Nanobody variants against a Lactobacillus capsule biosynthesis phosphatase

The target is the CpsB/CapC family capsule biosynthesis tyrosine phosphatase of Lactobacillus delbrueckii.

Target sequence: MIFQLSCEGITPVIAHPERNAQIIAEPQRLYKFVDDGGLAQVTATSLVGAFGEQVQRTAKEFVKCGLVQVVASDAHTLKNRGFGKIVVLQ

Starting nanobody, numbered sequentially: QVQLVESGGGLVQAGASLRLSCAASGSIDDDNINVFGWYRQAPGKQRELVAAIDGKYDDANYADSVKGRFTISRDRAKNMVYLQMNSLKPEDTAVYYCNFQDFGYYDHYESWGQGTQVTVSS

The two are predicted to dock like this:
């Protein structure tokens, strides 16, 4: 699915995966998504603990592992940064 | 690096309002992820995040204990960060610290103010 969207010029973006319970429990979901060409957008204030320690640790780990391509408050602002067509997945 | 100076602390009665100010000086790299925050530490407790605001989009986040009562904001022209504290409670008594974090590509750095005392009497 991600590869097909990329061929159509559409980039899928997962918004704030560090706050997603399924991804926190099973980070491999994010690893595969990024490996397949998707983007991950982390909320900047997650990094300082605004959403609690678990979210903070998860956000820091995703950044450390090279899984985060965008740090922003809102994934929809990516259109203004030259990413072209995007689909935001929550 | 960024230096921070807090002001506006004091002694007030429960239910009162108080506005803390944080003057930031030095250069901020707008290409980096950066966050201003207010933290507080009451006697015998660990320092806790009260409110944070991201440096680029001004999205604000709050601790549950202060939601609806406190507002963090910025004045970008004056390089100031504010914490408006309404409906103050004795439980809000603490030293309040301004914080700045820069998540540079290679380096994370962090700056703290010296703190300002807020005391809320019943």
């Amino acid at each position: 699915m991600i590869f097909q969207l990329s061929c159509e010029g559409i980039t899928p973006v997962i918004a704030h995966p560090e706050r997603n319970a399924q991804i926190i429990a099973e980070p491999q979901r994010l690893y595969k998504f990024v490996d397949d060409g998707g983007l991950a957008q982390v909320t900047a204030t997650s990094l300082v603990g605004a959403f609690g320690e678990q979210v903070q640790r998860t956000a820091k780990e995703f950044v450390k592992c090279g899984l985060v391509q965008v740090v922003a408050s809102d994934a929809h602002t990516l259109k203004n940064r030259g990413f072209g067509k995007i689909v935001v997945l929550q | 690096q960024v230096q921070l100076v807090e002001s506006g602390g004091g002694l007030v009665q429960a239910g009162a309002s108080l506005r803390l100010s944080c003057a930031a000086s030095g250069s901020i790299d707008d290409d980096n992820i950066n966050v201003f925050g207010w933290y507080r530490q009451a006697p015998g407790k660990q320092r806790e995040l009260v409110a944070a605001i991201d440096g680029k989009y001004d999205d604000a986040n709050y601790a549950d204990s202060v939601k609806g009562r406190f507002t963090i904001s910025r004045d970008r022209a004056k390089n100031m960060v504010y914490l408006q504290m309404n409906s103050l409670k004795p439980e809000d008594t603490a030293v309040y610290y301004c914080n700045f974090q820069d998540f540079g590509y290679y380096d994370h750095y962090e700056s703290w103010g010296q703190g300002t005392q807020v005391t809320v009497s019943s």

Nothing here rests on a binding measurement; every structure and every effect is a prediction.

1. Will K56E+N61F let the binder engage the target more strongly? Prediction: No, less strongly. In the template, for now the starting design, CDR2 residue K56 has no steady partner, while N61 hydrogen-bonds to target T45 and touches A50 and F51. The variant cannot be placed reliably. Phenylalanine cannot make that bond, which may matter, but the charge reversal at 56 could also contribute.

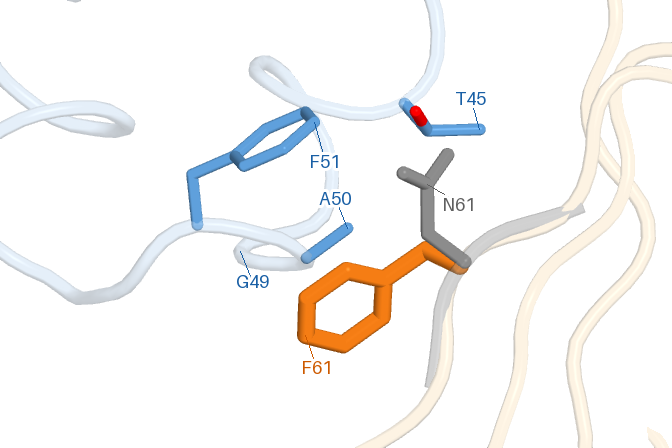
N61F overlaid on the template's pose near target T45, A50 and F51, with the old side chain gray, the new one orange and target residues blue. Here and below, any dashes link polar atoms that lie close in one sampled model; the text counts only contacts that most of the models share.

2. Should K56I+Q101Y be considered a gain-of-binding variant? Prediction: No, it loses a great deal of binding. The binder's Q101, in CDR3, rests against V48 on a target helix, and the variant has no dependable binding position. A tyrosine ring may be too bulky there, although its effect cannot be separated from that of K56I.

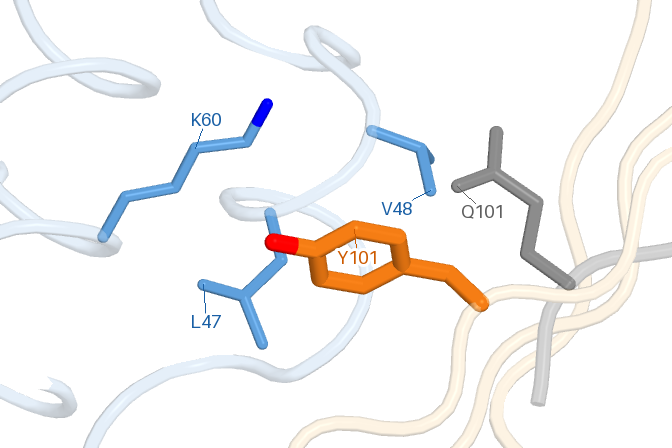
Q101Y with target L47, V48 and K60.

3. Does A52S+Y57E confer improved recognition of the target? Prediction: No, recognition worsens sharply. In the template's CDR2, A52 sits against target T45, and Y57 lies along target A72 and R81. One replacement makes a small nonpolar contact polar and the other trades a ring for a negative charge. Either could be why no convincing complex emerges.

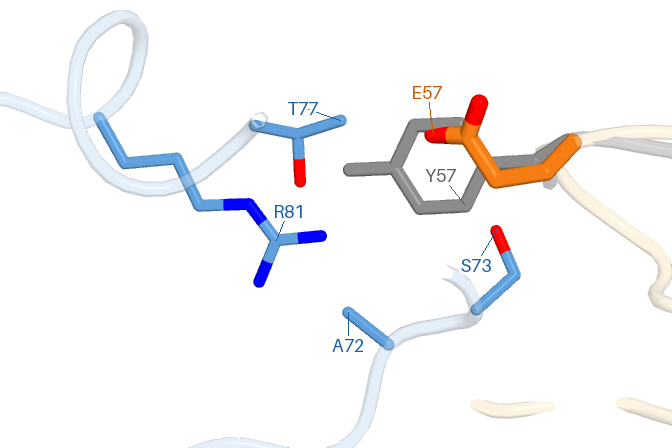
Y57E overlaid on the template's pose near target A72, S73 and R81.

4. If we swap in I33M+Q101Y, does the binder hold onto the target any differently? Prediction: Yes, it loses much of its hold. The template's I33, in CDR1, meets target A44 and V71, and its Q101 meets V48; the variant's placement is uncertain. This second large loss involving Q101Y casts suspicion on the tyrosine without isolating it.

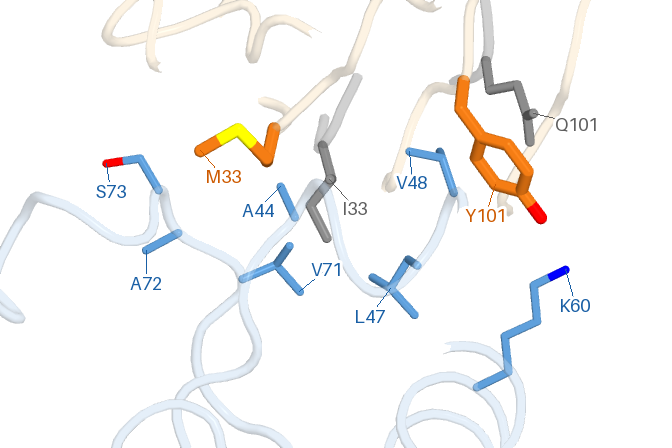
I33M+Q101Y with target A44, L47, V48 and V71.

5. Is it true that F103M would leave binding to the target unaffected? Prediction: No, binding would drop. The binder's F103, in CDR3, covers target L47 and V48, and with methionine there the complex becomes doubtful. Both side chains are hydrophobic, so this helical patch seems to prefer a broad, rigid ring to a flexible chain.

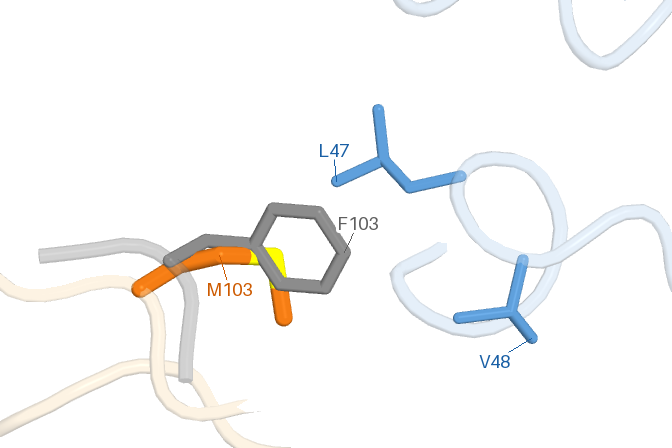
F103M overlaid on the template's pose beside target L47 and V48.

6. Will D54T let the binder engage the target more strongly? Prediction: No, less strongly. The binder's D54, in CDR2, lies against target A44, and the threonine variant finds no trustworthy position. This simple contact does not explain the loss, though aspartate's particular shape or a role in supporting the loop might.

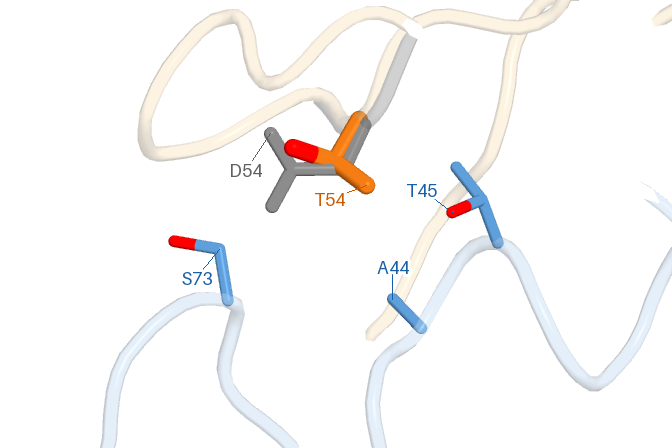
D54T overlaid on the template's pose near target A44, T45 and S73.

7. Should V35L+Y57I be considered a gain-of-binding variant? Prediction: No, it loses binding heavily. The template's V35, in CDR1, fits against target A44 and V48, while Y57 reaches A72 and R81. No reliable arrangement is found for the variant. The longer leucine may crowd the helix, or branched isoleucine may suit position 57 poorly.

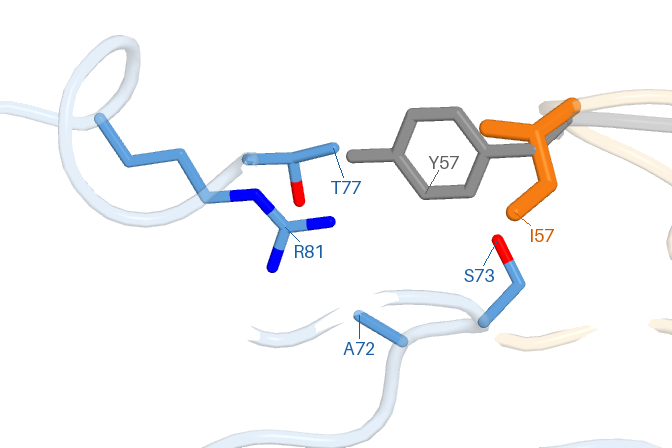
Y57I overlaid on the template's pose near target A72, S73 and R81.

8. Does Y57Q confer improved recognition of the target? Prediction: Yes, recognition improves. Where the binder's tyrosine leaned on target A72 and R81, glutamine only grazes V71, A72, S73 and D74. No strong new contact explains the gain; a slim, neutral, polar side chain may simply be easier to accommodate. The ring is therefore dispensable, and its removal alone seems unlikely to explain variants 3 and 7. Y57Q joins the template.

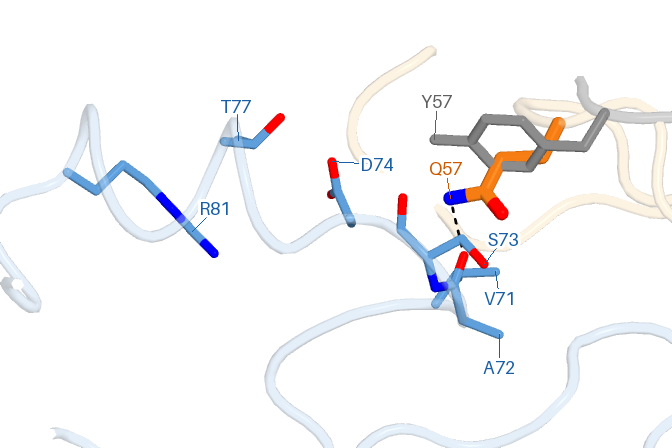
Y57Q with target V71, A72, S73, D74 and R81.

9. If we swap in D54E, does the binder hold onto the target any differently? Prediction: Yes, it loses a lot of its hold. Glutamate keeps the charge of the binder's D54 and adds just one methylene group, yet the variant no longer docks convincingly. Together with D54T, this suggests that the spot beside target A44 needs aspartate's geometry, and that negative charge alone is not enough.

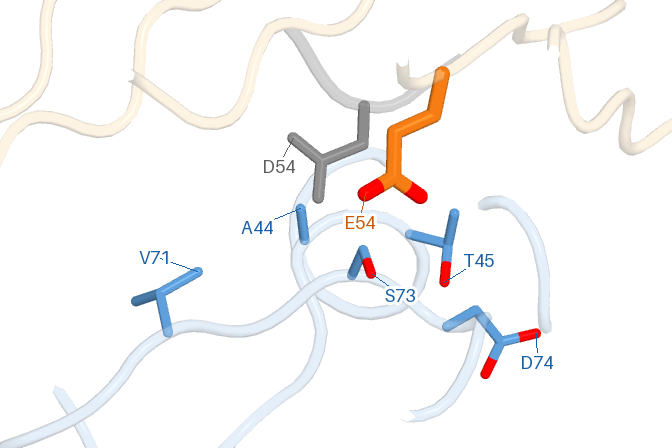
D54E with target A44, T45, V71 and S73.

10. Is it true that Y105M would leave binding to the target unaffected? Prediction: Yes, essentially unaffected. At binder position 105, in CDR3, tyrosine and methionine both rest on target G66, in a loop just past a helix. Glycine offers little besides backbone, so an aromatic ring apparently brings no advantage. The template keeps Y105.

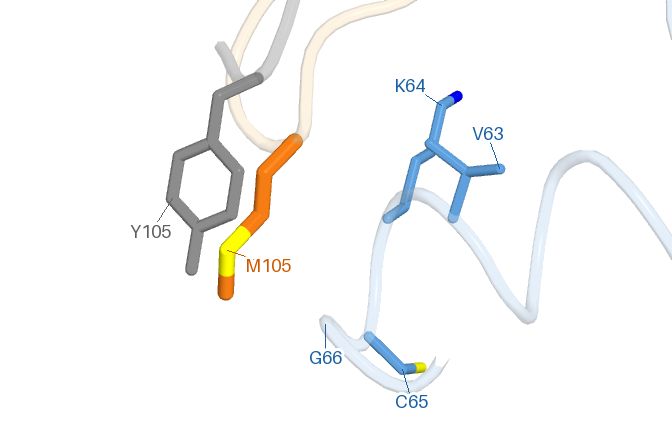
Y105M with target K64, C65 and G66.

11. Will I33Y+N61S let the binder engage the target more strongly? Prediction: Yes, more strongly. The binder's I33 touched target A44, L47 and V71. Tyrosine gives up V71 but spreads over V42, A44, L47, V63, V68, Q69 and V70, and hydrogen-bonds to the backbone of V42 and Q69. Meanwhile the binder's S61 keeps the hydrogen bond to target T45 but lets go of A50 and F51. A ring with a polar tip suits a hydrophobic pocket edged by backbone, making Y33 the likelier contributor, though the replacements are not tested apart. Both enter the template.

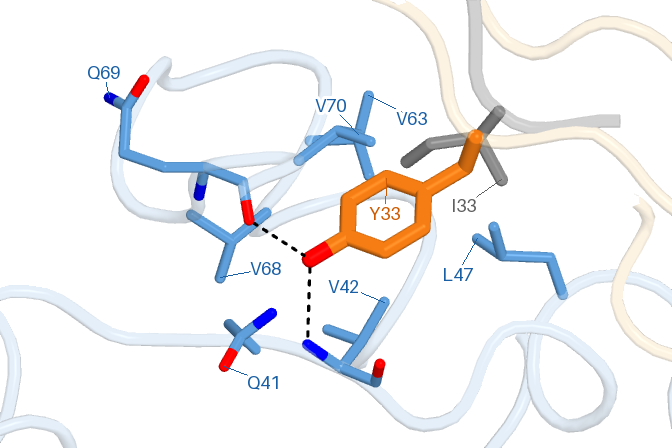
I33Y with target V42, L47, V63, V68, Q69 and V70.

12. Should D31A+Y105Q be considered a gain-of-binding variant? Prediction: Yes, it gains binding. Binder position 31, in CDR1, only brushes target V70 before and after. Q105 meets target K64 and G66, as Y105 does in the template, and the binder's Q57 loses a contact with S73. The contacts do not account for the gain. Removing a charge near a valine may help, as may a flexible polar group near a lysine. Both replacements are carried forward.

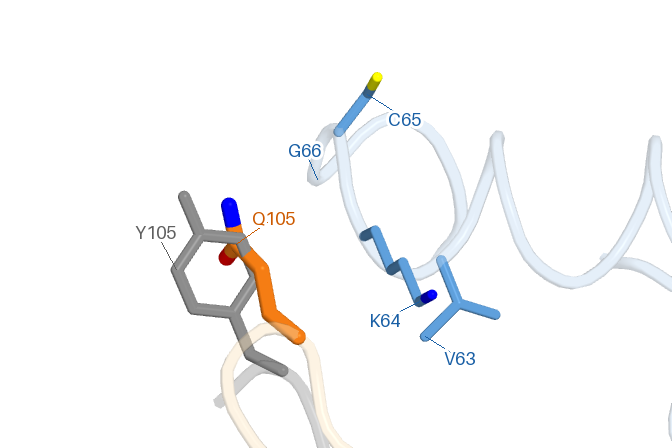
Y105Q with target V63, K64, C65 and G66.

13. Does Y33I+S61N confer improved recognition of the target? Prediction: No, recognition worsens. This undoes variant 11. The binder's I33 reaches only target A44, L47 and V70, without tyrosine's backbone hydrogen bonds, and its K56 loses touch with V70. N61 still bonds to target T45 and regains A50 and F51, which apparently cannot make up for the emptier pocket.

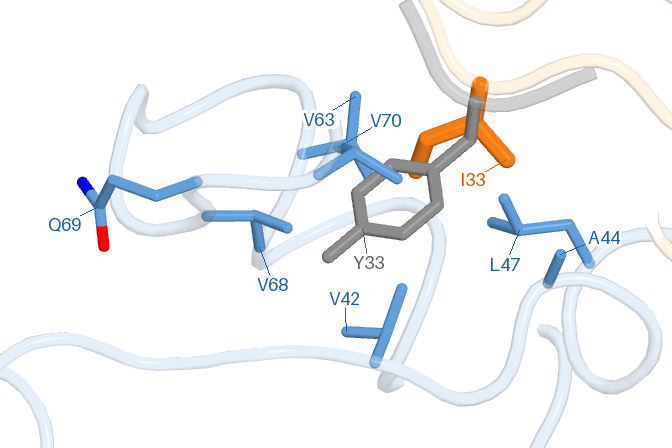
Y33I with target V42, A44, L47, V68, Q69 and V70.

14. If we swap F103M into the present template, does the binder hold onto the target any differently? Prediction: Yes, it loses hold badly. As in variant 5, removing the ring from target L47 and V48 leaves no credible complex. The gains made elsewhere do not seem to relieve the need for the binder's F103.

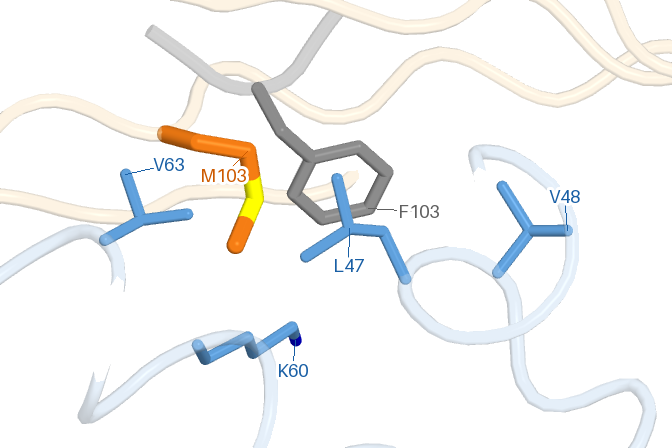
F103M with target L47, V48, K60 and V63.

15. Is it true that D59S would leave binding to the target unaffected? Prediction: No, binding would drop steeply. The binder's D59, in CDR2, hydrogen-bonded to target S73 in the starting design but now only skims T45. Even so, the serine variant cannot be positioned with confidence. So faint a contact does not explain this; the aspartate may help shape the loop.

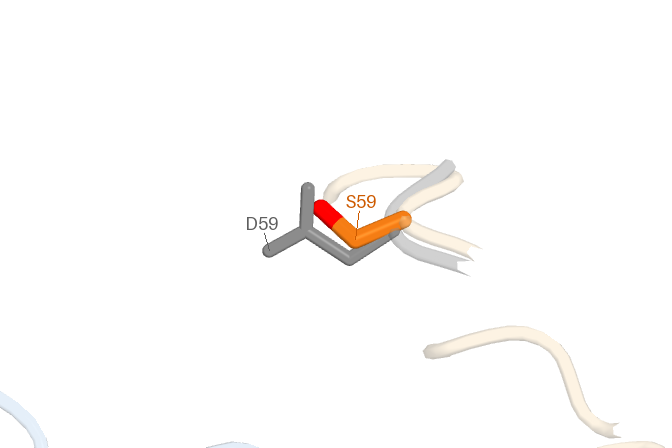
D59S overlaid on the template's pose, with no target residue near enough to be drawn.

16. Will Y33L+S61Q let the binder engage the target more strongly? Prediction: No, less strongly. The binder's L33 keeps target V42, A44, L47, V68 and V70, but loses Q41, V63, Q69 and the backbone hydrogen bonds. Its Q61 touches target T45, A50 and F51 without bonding to T45. Binder V35 gains a contact with T45, and Q105 a hydrogen bond to the target's K64 backbone, but these apparently do not offset the losses at 33 and 61.

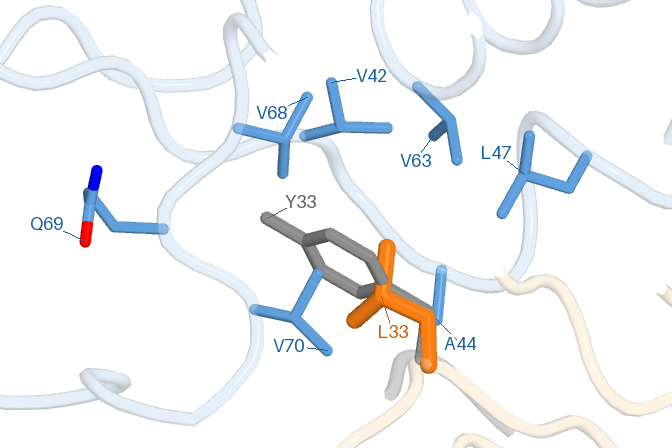
Y33L with target V42, A44, L47, V68, Q69 and V70.

17. Should Y33I+D54E be considered a gain-of-binding variant? Prediction: No, it loses much of its binding. The binder shifts, leaving I33 against target V63, V68 and V71 with no backbone bonds, and moving residue 54 from target A44 to V71. Binder A52 and S61 lose their links to T45, and K56 leaves V70. Binder Q57 now meets target R81, and D59 touches A72 and bonds to the S73 backbone. D54E was costly alone, and losing the tyrosine probably adds to the disruption.

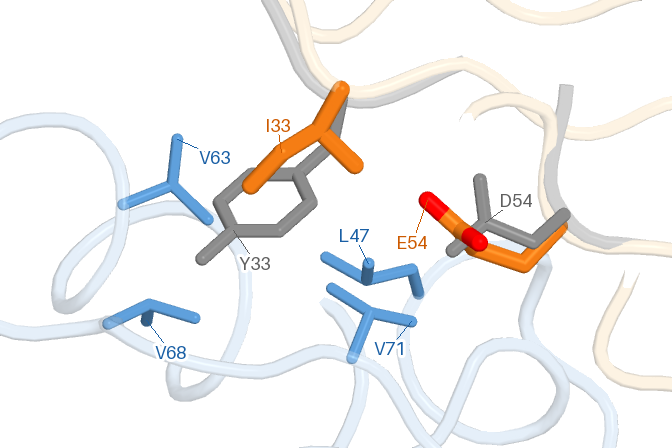
Y33I+D54E with target L47, V63, V68 and V71, the template overlaid on the variant's pose.

The best design is variant 12, which carries D31A+I33Y+Y57Q+N61S+Y105Q. It has a confidently modelled interface and is predicted to bind far better than the starting design.

Final sequence: QVQLVESGGGLVQAGASLRLSCAASGSIDDANYNVFGWYRQAPGKQRELVAAIDGKQDDASYADSVKGRFTISRDRAKNMVYLQMNSLKPEDTAVYYCNFQDFGQYDHYESWGQGTQVTVSS

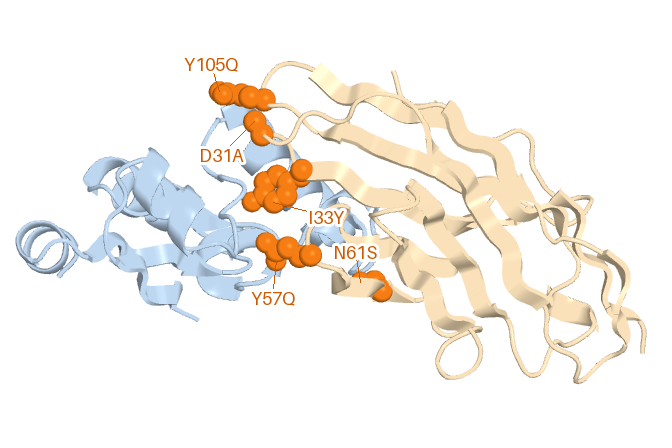
The whole final complex, with the target pale blue, the binder pale orange and side chains that differ from the start as orange spheres.

What does this target want from a binder? The predictions favor tyrosine at binder position 33, filling the pocket around target V42, L47, V63 and V68 while bonding to backbone, and phenylalanine at 103 over target L47 and V48. They favor keeping the compact V35, A52 and D54 against the target's A44, T45 and V48, with a small hydrogen-bonding residue such as serine at 61 for T45. Binder L49 and K56 add contacts with target A50 and V70. At the margins, neutral glutamine suits 57 and, together with A31, position 105.

The predictions argue against F103M, D54T, D54E and D59S, each harmful on its own. Evidence from paired replacements also discourages aliphatic residues at 33, phenylalanine or glutamine at 61, and tyrosine at 101.